Side-chain changes in an antibody Fv modelled against a Halogranum Amphi-Trp domain-containing protein

Target, the Halogranum Amphi-Trp domain-containing protein: MSKVTTLGELDVFDHVRVLLTDDTEIEGRATAIDYVPDERLRLELRPRHSGVRYELSAEHGGSRWSPVRVRRCDTEADAVEWESLGNVGGVSVRPDTSASV

Starting Fv, with heavy chain (HC) and light chain (LC) each numbered sequentially: VH: EVQLQESGPSLVKPSQTLSLTCSVTGDSNTYSIWSWIRKFPGNKLEYMGYIEDDGDTEYHPSLKSRISITRDTSKNQYYLQLNSVTTEDTATYYCARLTNMYWGQGTSVTVSS VL: DIVLTQSPATLSVTPGDSVSLSCRASQSVFKKLHWYQQKSHESPRLLIKYADKLESGIPSRFSGSGSGTDFTLSINSVETEDFGMYFCQQARNELLTFGGGTKLEIK

The predicted pose of the binder on its target:
């Protein structure tokens, strides 16, 4: 399953760990998911106990997906500015945490 | 089996603080997200906000100025405080586990003079 | 906020009838839409996730369809235990919203 499909098919509140191509690791809970297969992906992640948000985005350029780009925003700053962090290299999704009872 | 039970007063006067408790039994210690959702007369449902097992919270923007969701992990309890209530806060209040959308039984609250 | 509009508000049917309930979203929620049943004096019960995935333990007479802004819950051959309220709920983002409900009633 591609990185884009894995990210686009997340549920709100799923936790995901993302390894960037420079080996930086980010993680967070999915808070918004805008996924149209073969067209676009936009995903927001919110790390725990953090004043930052991550945006992961990609577009389908007719034959293949672009790399998934990562930006960071400091939500505690007076001005909202997005900083590019590079591209996603790997994705790991935590298992469903629901108790089966 | 995880079970959720709401408790608190059934009648609250306008301008007071509504305080409700969600008691959790049968918890598997799986990381969870706990929420309060209310159903108004006329069956309209409103999501109010949540608290995660690590204490992180988010609130519906319309309630952010007067809502607080807290927890006591030693008691497996989660709490709702809604300040400055009016008659429009009359509703059935549910706690819910958002990770599997499992709901408690609900508790009816009337706000009246 | 993503507004969900359900229609009809009330649907009166005889057991054995087949029915469809509509949910329309004010903006696309893709396939991130769930359906619940709530009977009198009970908590809501999840029926269908992601527009068309039937939850375990839910009878196969229930089905869902749609994507984007227009969604349908179908009940093939309504049974007496099916009467009650039906709600849709979007899960595109964490600011969860619900439809106003459709009451399914006898006759």
């Amino acid at each position: 399953m591609s990185k884009v499909t894995t990210l686009g098919e997340l549920d709100v509140f799923d936790h995901v760990r993302v390894l960037l191509t420079d080996d930086t690791e980010i993680e967070g809970r999915a808070t918004a998911i805008d996924y149209v297969p073969d067209e676009r992906l936009r995903l927001e992640l919110r790390p725990r106990h953090s004043g930052v948000r991550y945006e992961l985005s990609a577009e389908h350029g007719g034959s293949r997906w672009s790399p998934v780009r990562v930006r960071r925003c400091d939500t505690e700053a007076d001005a909202v500015e997005w900083e590019s962090l590079g591209n996603v290299g790997g994705v790991s999704v935590r298992p469903d945490t629901s108790a089966s009872v | 089996e995880v079970q959720l039970q709401e408790s608190g007063p059934s009648l609250v006067k306008p301008s007071q603080t509504l305080s409700l408790t969600c008691s959790v039994t049968g918890d598997s210690n799986t990381y969870s997200i706990w929420s309060w959702i209310r159903k108004f007369p006329g069956n309209k449902l409103e999501y109010m906000g949540y608290i995660e097992d690590d204490g992180d919270t988010e609130y519906h923007p319309s309630l952010k100025s007067r809502i607080s969701i807290t927890r006591d992990t030693s008691k497996n309890q989660y709490y709702l405080q809604l300040n400055s209530v009016t008659t429009e806060d009359t509703a059935t209040y549910y706690c819910a586990r958002l990770t599997n959308m499992y709901w408690g039984q609900g508790t009816s609250v009337t706000v009246s003079s | 906020d993503i507004v969900l509009t359900q229609s009809p508000a009330t649907l009166s049917v005889t057991p054995g009838d087949s029915v469809s309930l509509s949910c329309r979203a004010s903006q696309s929620v893709f396939k991130k839409l769930h359906w619940y049943q709530q009977k009198s004096h009970e908590s809501p019960r999840l029926l269908i996730k992601y527009a068309d995935k039937l939850e375990s333990g839910i009878p196969s007479r229930f089905s869902g369809s749609g994507s984007g802004t227009d969604f349908t819950l179908s009940i093939n051959s309504v049974e007496t235990e099916d009467f009650g309220m039906y709600f849709c709920q979007q899960a595109r983002n964490e600011l969860l919203t619900f439809g106003g409900g459709t009451k399914l009633e006898i006759k």

All structures and effects on binding described here were predicted by computation, not measured.

LC E94W, in CDR-L3, was predicted to destabilize the complex relative to the starting design, the initial template. The glutamate had formed salt bridges with target R29 and R53, lain against F13 and T31, and made a backbone hydrogen bond with T31. The variant could not be placed reliably, plausibly because a bulky, neutral indole cannot pair with the arginines.

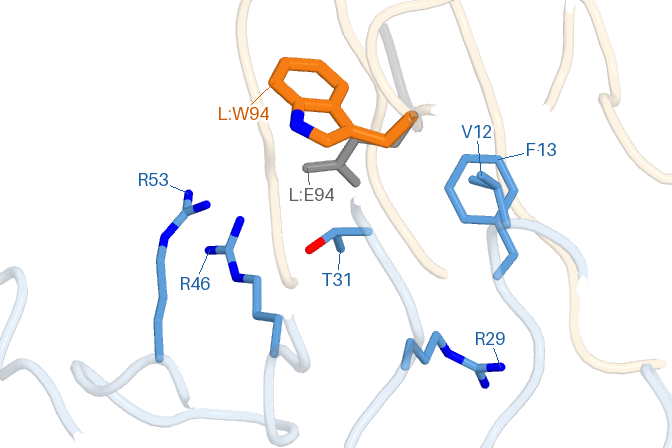
LC E94W near target F13, R29, T31 and R53, with the old side chain in gray, the new one in orange and target residues in blue. In every panel, a dashed line is a polar contact in that particular model; the text counts only contacts that most of the models share.

The calculation disfavored LC F30I, in CDR-L1. The phenylalanine had rested on target D34 and V36, and no dependable binding mode emerged with isoleucine. A shorter, branched side chain may cover this surface less well than a flat ring.

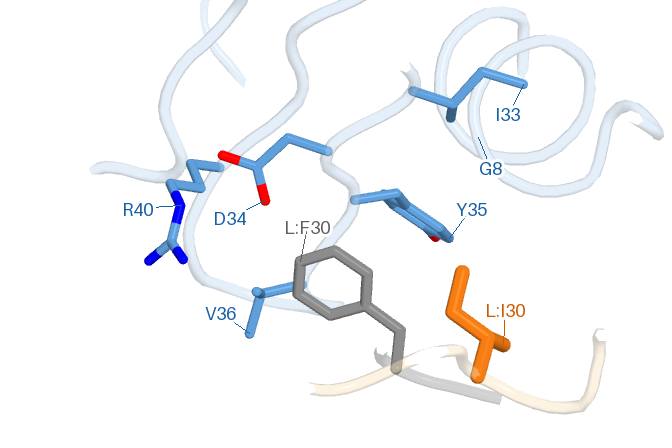
LC F30I with target D34, Y35 and V36.

HC I33E, in CDR-H1, was predicted to destabilize the complex. The isoleucine had packed against target F13 and R29, and the variant's placement was uncertain. Although glutamate could in principle pair with R29, the cost of putting a charge against the F13 ring probably outweighed any such gain.

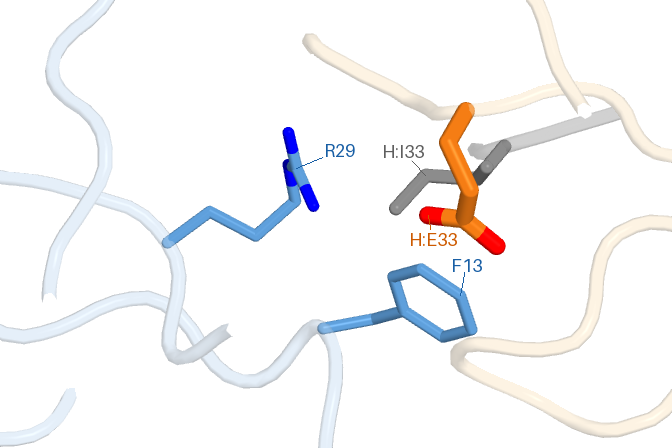
HC I33E with target F13 and R29.

LC N93D, in CDR-L3, was favored by the calculation and became the template. The asparagine had packed on target A32, whereas the aspartate only grazed V12, T31 and A32. Nearby, LC R92 gained packing and another hydrogen bond with target I33, and LC F30 shifted from D34 and V36 to P37. The aspartate's own contacts did not explain the gain, which may have come from a better-seated loop.

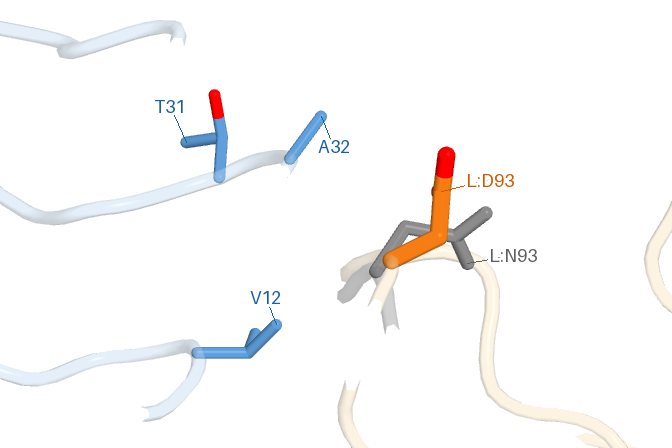
LC N93D with target V12, T31 and A32.

LC E94Y was predicted to destabilize the complex greatly. In this template the glutamate retained its contacts with target F13 and T31 and its salt bridge with R53. Tyrosine, like tryptophan, left the binding mode unresolved, suggesting that aromatic surface near F13 could not substitute for the negative charge.

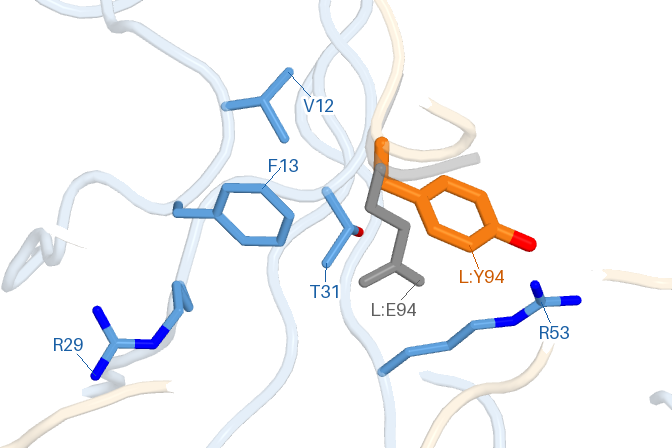
LC E94Y with target F13, R29, T31 and R53.

HC T57A, in CDR-H2, was disfavored by the calculation. The threonine had hydrogen-bonded to target R46 through its backbone, which alanine also possesses, so this contact did not explain the result. The variant had no reliable placement; the branched threonine may have helped hold the local backbone in shape.

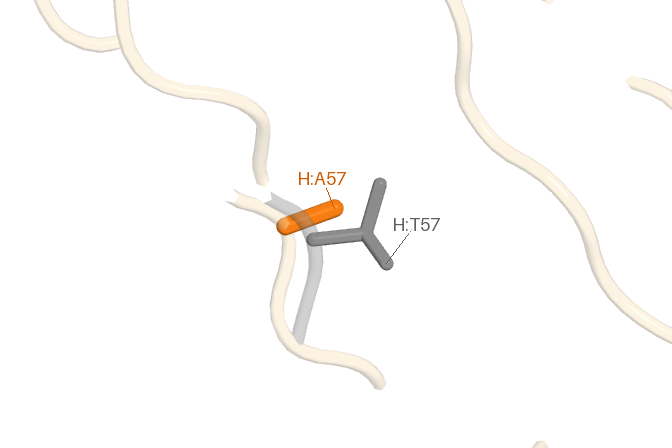
HC T57A, with no target residue close enough to be drawn.

LC K32I, in CDR-L1, was predicted to destabilize the complex. The lysine had donated hydrogen bonds to the backbone of target G8, E9 and L10, formed a salt bridge with D11 and packed on L10 and I33. Isoleucine can make none of those polar contacts, a likely reason that no well-defined complex was obtained.

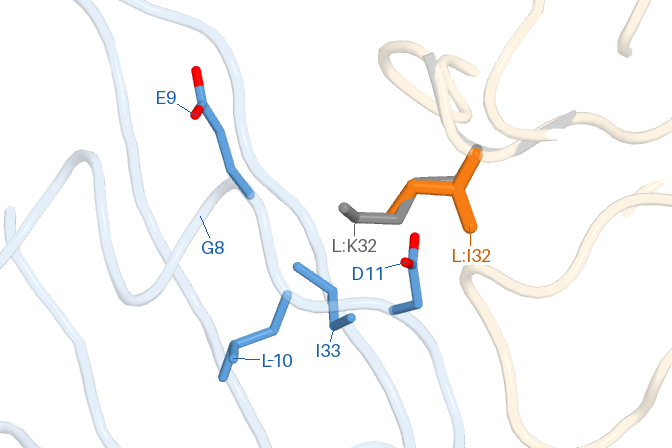
LC K32I laid onto the earlier design's pose, with target G8, E9, L10, D11 and I33.

The calculation disfavored LC D93V, and the variant's position on the target was uncertain. The aspartate's light contacts with target V12, T31 and A32 offered little explanation. A nonpolar, beta-branched residue may have suited the loop poorly despite its partly hydrophobic surroundings.

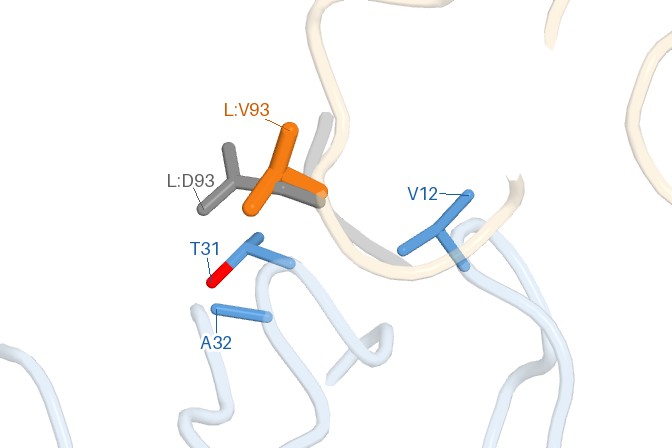
LC D93V with target V12, T31 and A32.

LC K32N was strongly disfavored and gave no trustworthy model of the complex. Asparagine can donate hydrogen bonds, but it is neutral and much shorter than lysine. It probably could neither reach the backbone of target G8 to L10 nor replace the charge pairing with D11.

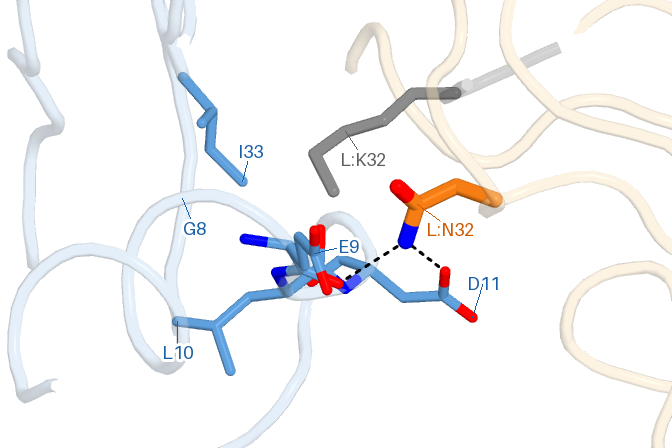
LC K32N with target G8, E9, L10, D11 and I33.

A large destabilization was predicted for LC F30L. In this template the phenylalanine lay against target Y35 and P37, both good partners for an aromatic ring. Leucine, like isoleucine, gave no settled binding mode, implying that hydrophobicity alone was insufficient here.

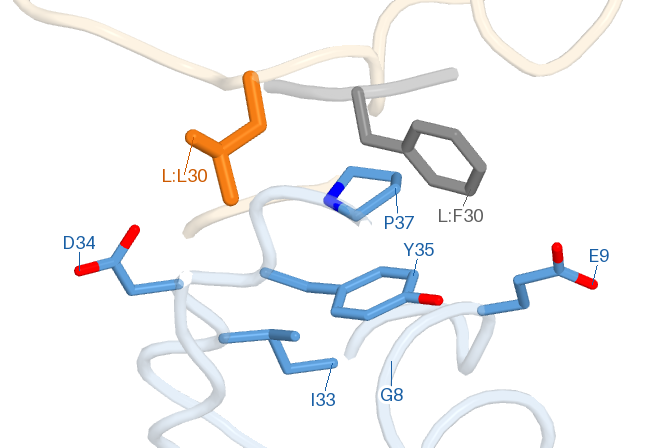
LC F30L with target Y35 and P37.

HC Y31E, in CDR-H1, was predicted to stabilize the complex and was carried forward as the template. The tyrosine had packed on target R48 and A99; the glutamate instead formed a salt bridge with target R94, although it also approached the like-charged D96. HC E52 gained a salt bridge with R46 as HC D56 lost one, while the contact of HC T30 with T97 and the hydrogen bond from HC Y50 to R29 disappeared. Better charge matching with this arginine-rich surface may have outweighed the losses.

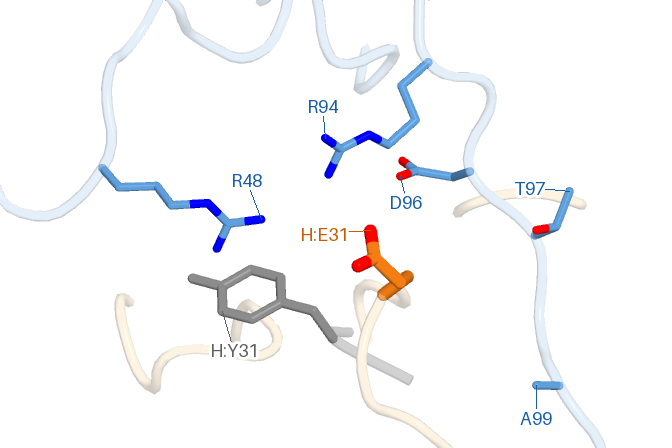
HC Y31E with target R48, R94, D96 and A99.

LC D93S was strongly disfavored by the calculation. The aspartate still made only marginal contact with target V12, T31 and A32, yet the serine variant could not be positioned with confidence. Together with the asparagine and valine results, this suggested an indirect role for the carboxylate, perhaps in loop shape or longer-range attraction to the target's arginines.

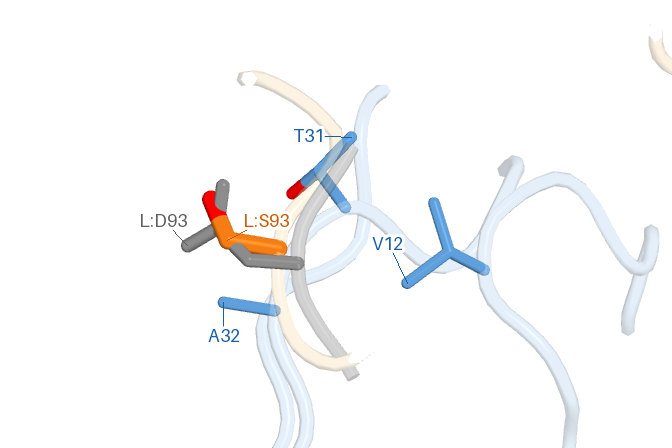
LC D93S with target V12, T31 and A32.

LC R92Y, in CDR-L3, was predicted to destabilize the complex substantially. The arginine had formed a salt bridge with target D34, packed on I33 and D34, and hydrogen-bonded to the I33 backbone. Tyrosine instead packed on A32 and paired with its backbone. LC F30 moved from Y35 and P37 to D34, and HC Y50 lost F13. New contacts, including HC D56 with H49, apparently did not offset the lost charge pair and the shift along the target strand.

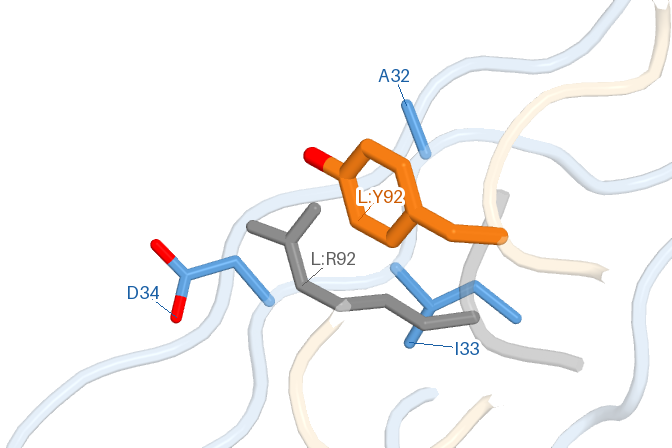
LC R92Y with target A32, I33 and D34.

The calculation disfavored LC S28M, in CDR-L1. Serine and methionine each only brushed target V36, and no other contact changed. The longer side chain thus found no extra packing, but the contacts did not account for the decline.

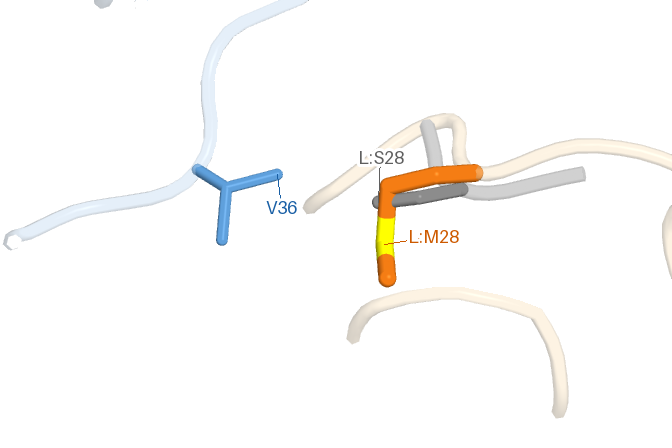
LC S28M with target V36.

HC I33K was strongly disfavored. Lysine kept the packing on target F13 and added a hydrogen bond to H15, but lost the isoleucine's contact with R29. HC Y50 and LC E94 gained polar contacts with R29, while HC Y50, E52 and E58 each lost an interaction with R46. A positive charge near these arginines may have disturbed the network, and the glutamate result likewise pointed to a preference for an uncharged residue.

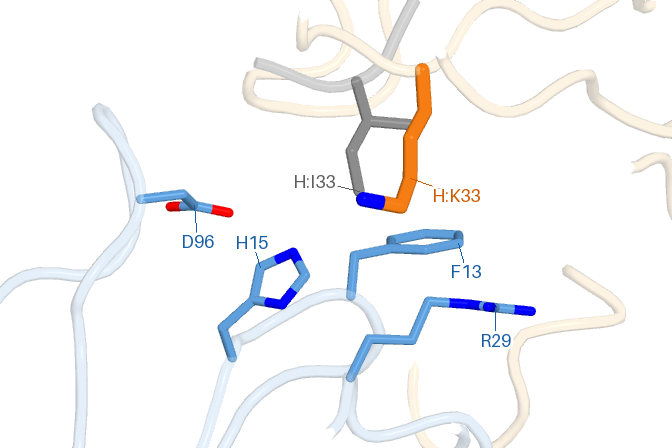
HC I33K with target F13, H15 and R29.

LC K32F was predicted to destabilize the complex markedly. The lysine in this template hydrogen-bonded to the backbone of target G8 and L10 and packed on I33. No reliable arrangement was found with phenylalanine, whose ring might pack but has no donor for those backbone carbonyls.

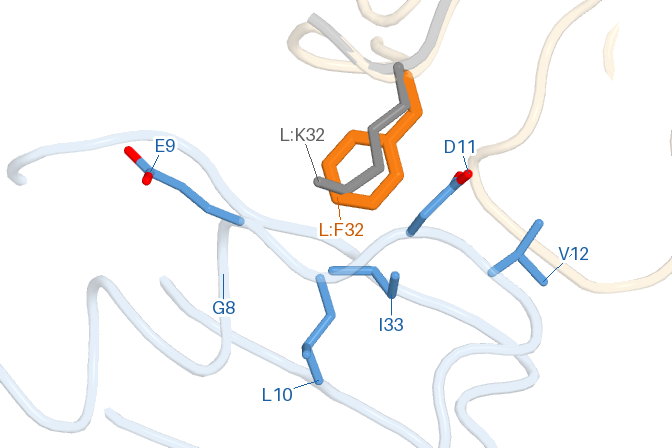
LC K32F laid onto the earlier design's pose, with target G8, L10 and I33.

HC R97N, in CDR-H3, was disfavored by the calculation. The arginine had hydrogen-bonded to target S98, whereas the asparagine made no persistent contact with the target. The shorter side chain probably could not span the gap, although an effect on the loop itself was also possible.

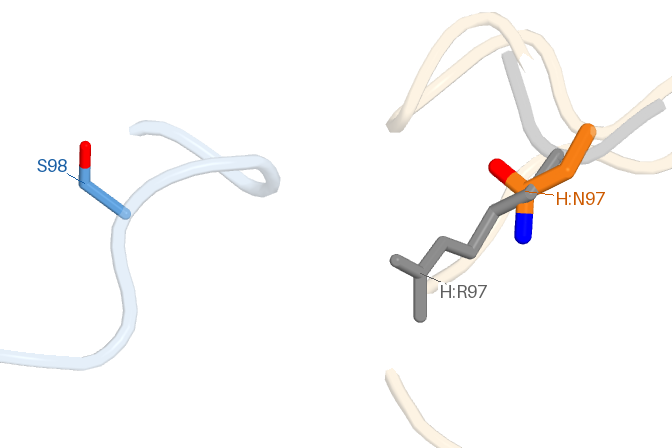
HC R97N with target S98.

LC K32R was predicted to stabilize the complex and became the template. Arginine preserved the hydrogen bonds to the backbone of target G8 and L10 and the packing on I33. Elsewhere, LC F30 lost contact with Y35, LC Y50 stopped packing on D11, and LC R92 lost a hydrogen bond to I33. The contacts alone therefore did not explain the gain, though the guanidinium group may engage the carbonyls with better geometry.

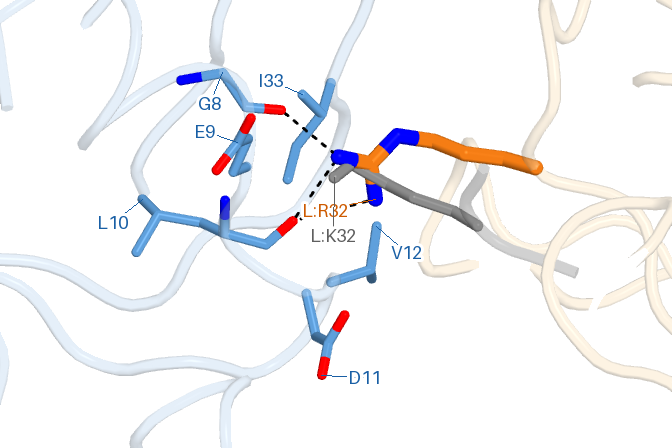
LC K32R with target G8, L10 and I33.

The best design overall carried HC Y31E + LC K32R + LC N93D. It had a confidently modelled interface and was strongly favored over the starting design.

Final Fv: VH: EVQLQESGPSLVKPSQTLSLTCSVTGDSNTESIWSWIRKFPGNKLEYMGYIEDDGDTEYHPSLKSRISITRDTSKNQYYLQLNSVTTEDTATYYCARLTNMYWGQGTSVTVSS VL: DIVLTQSPATLSVTPGDSVSLSCRASQSVFKRLHWYQQKSHESPRLLIKYADKLESGIPSRFSGSGSGTDFTLSINSVETEDFGMYFCQQARDELLTFGGGTKLEIK

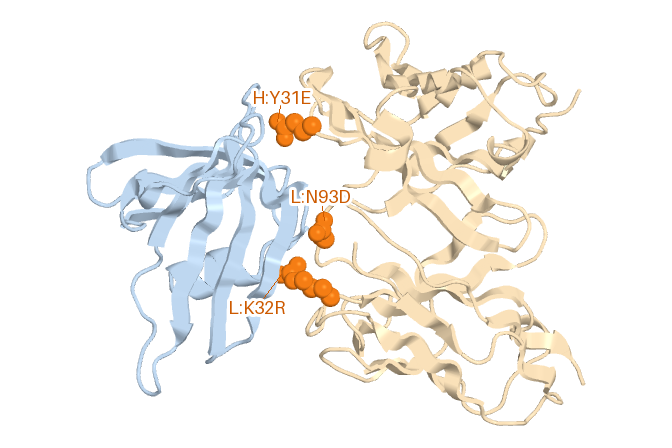
The whole final complex, with the target in pale blue, the binder in pale orange and side chains that differ from the start as orange spheres.

Taken together, the predictions favored a hydrophobic center surrounded by matched charges. Target F13 was enclosed by HC I33, Y50 and L98 and LC E94 and L96, and either charge at HC 33 was disfavored. The basic surface called for acidic partners: in the final model HC E52 paired with R29 and R48, HC D53 and D54 with R48, HC E58 with R46, and LC E94 with R46 and R53. Of these acidic positions only LC 94 was varied, and both aromatic replacements were disfavored. Acidic residues were also preferred at LC 93 and HC 31, although neither made a prominent contact in the final model.

Elsewhere the predictions favored long, positively charged side chains: arginine, ahead of lysine, at LC 32 for the backbone of target G8 and L10, and arginine at LC 92 for D34, with the backbones of LC 92 and 94 paired to target I33 and T31. Phenylalanine was preferred at LC 30, against V36 and P37, and the original HC T57, HC R97 and LC S28 each outperformed the one alternative tried. The changes to avoid were replacing a paired charge with a neutral side chain, exchanging the LC 30 ring for an aliphatic group, and introducing charge at HC 33 beside target F13.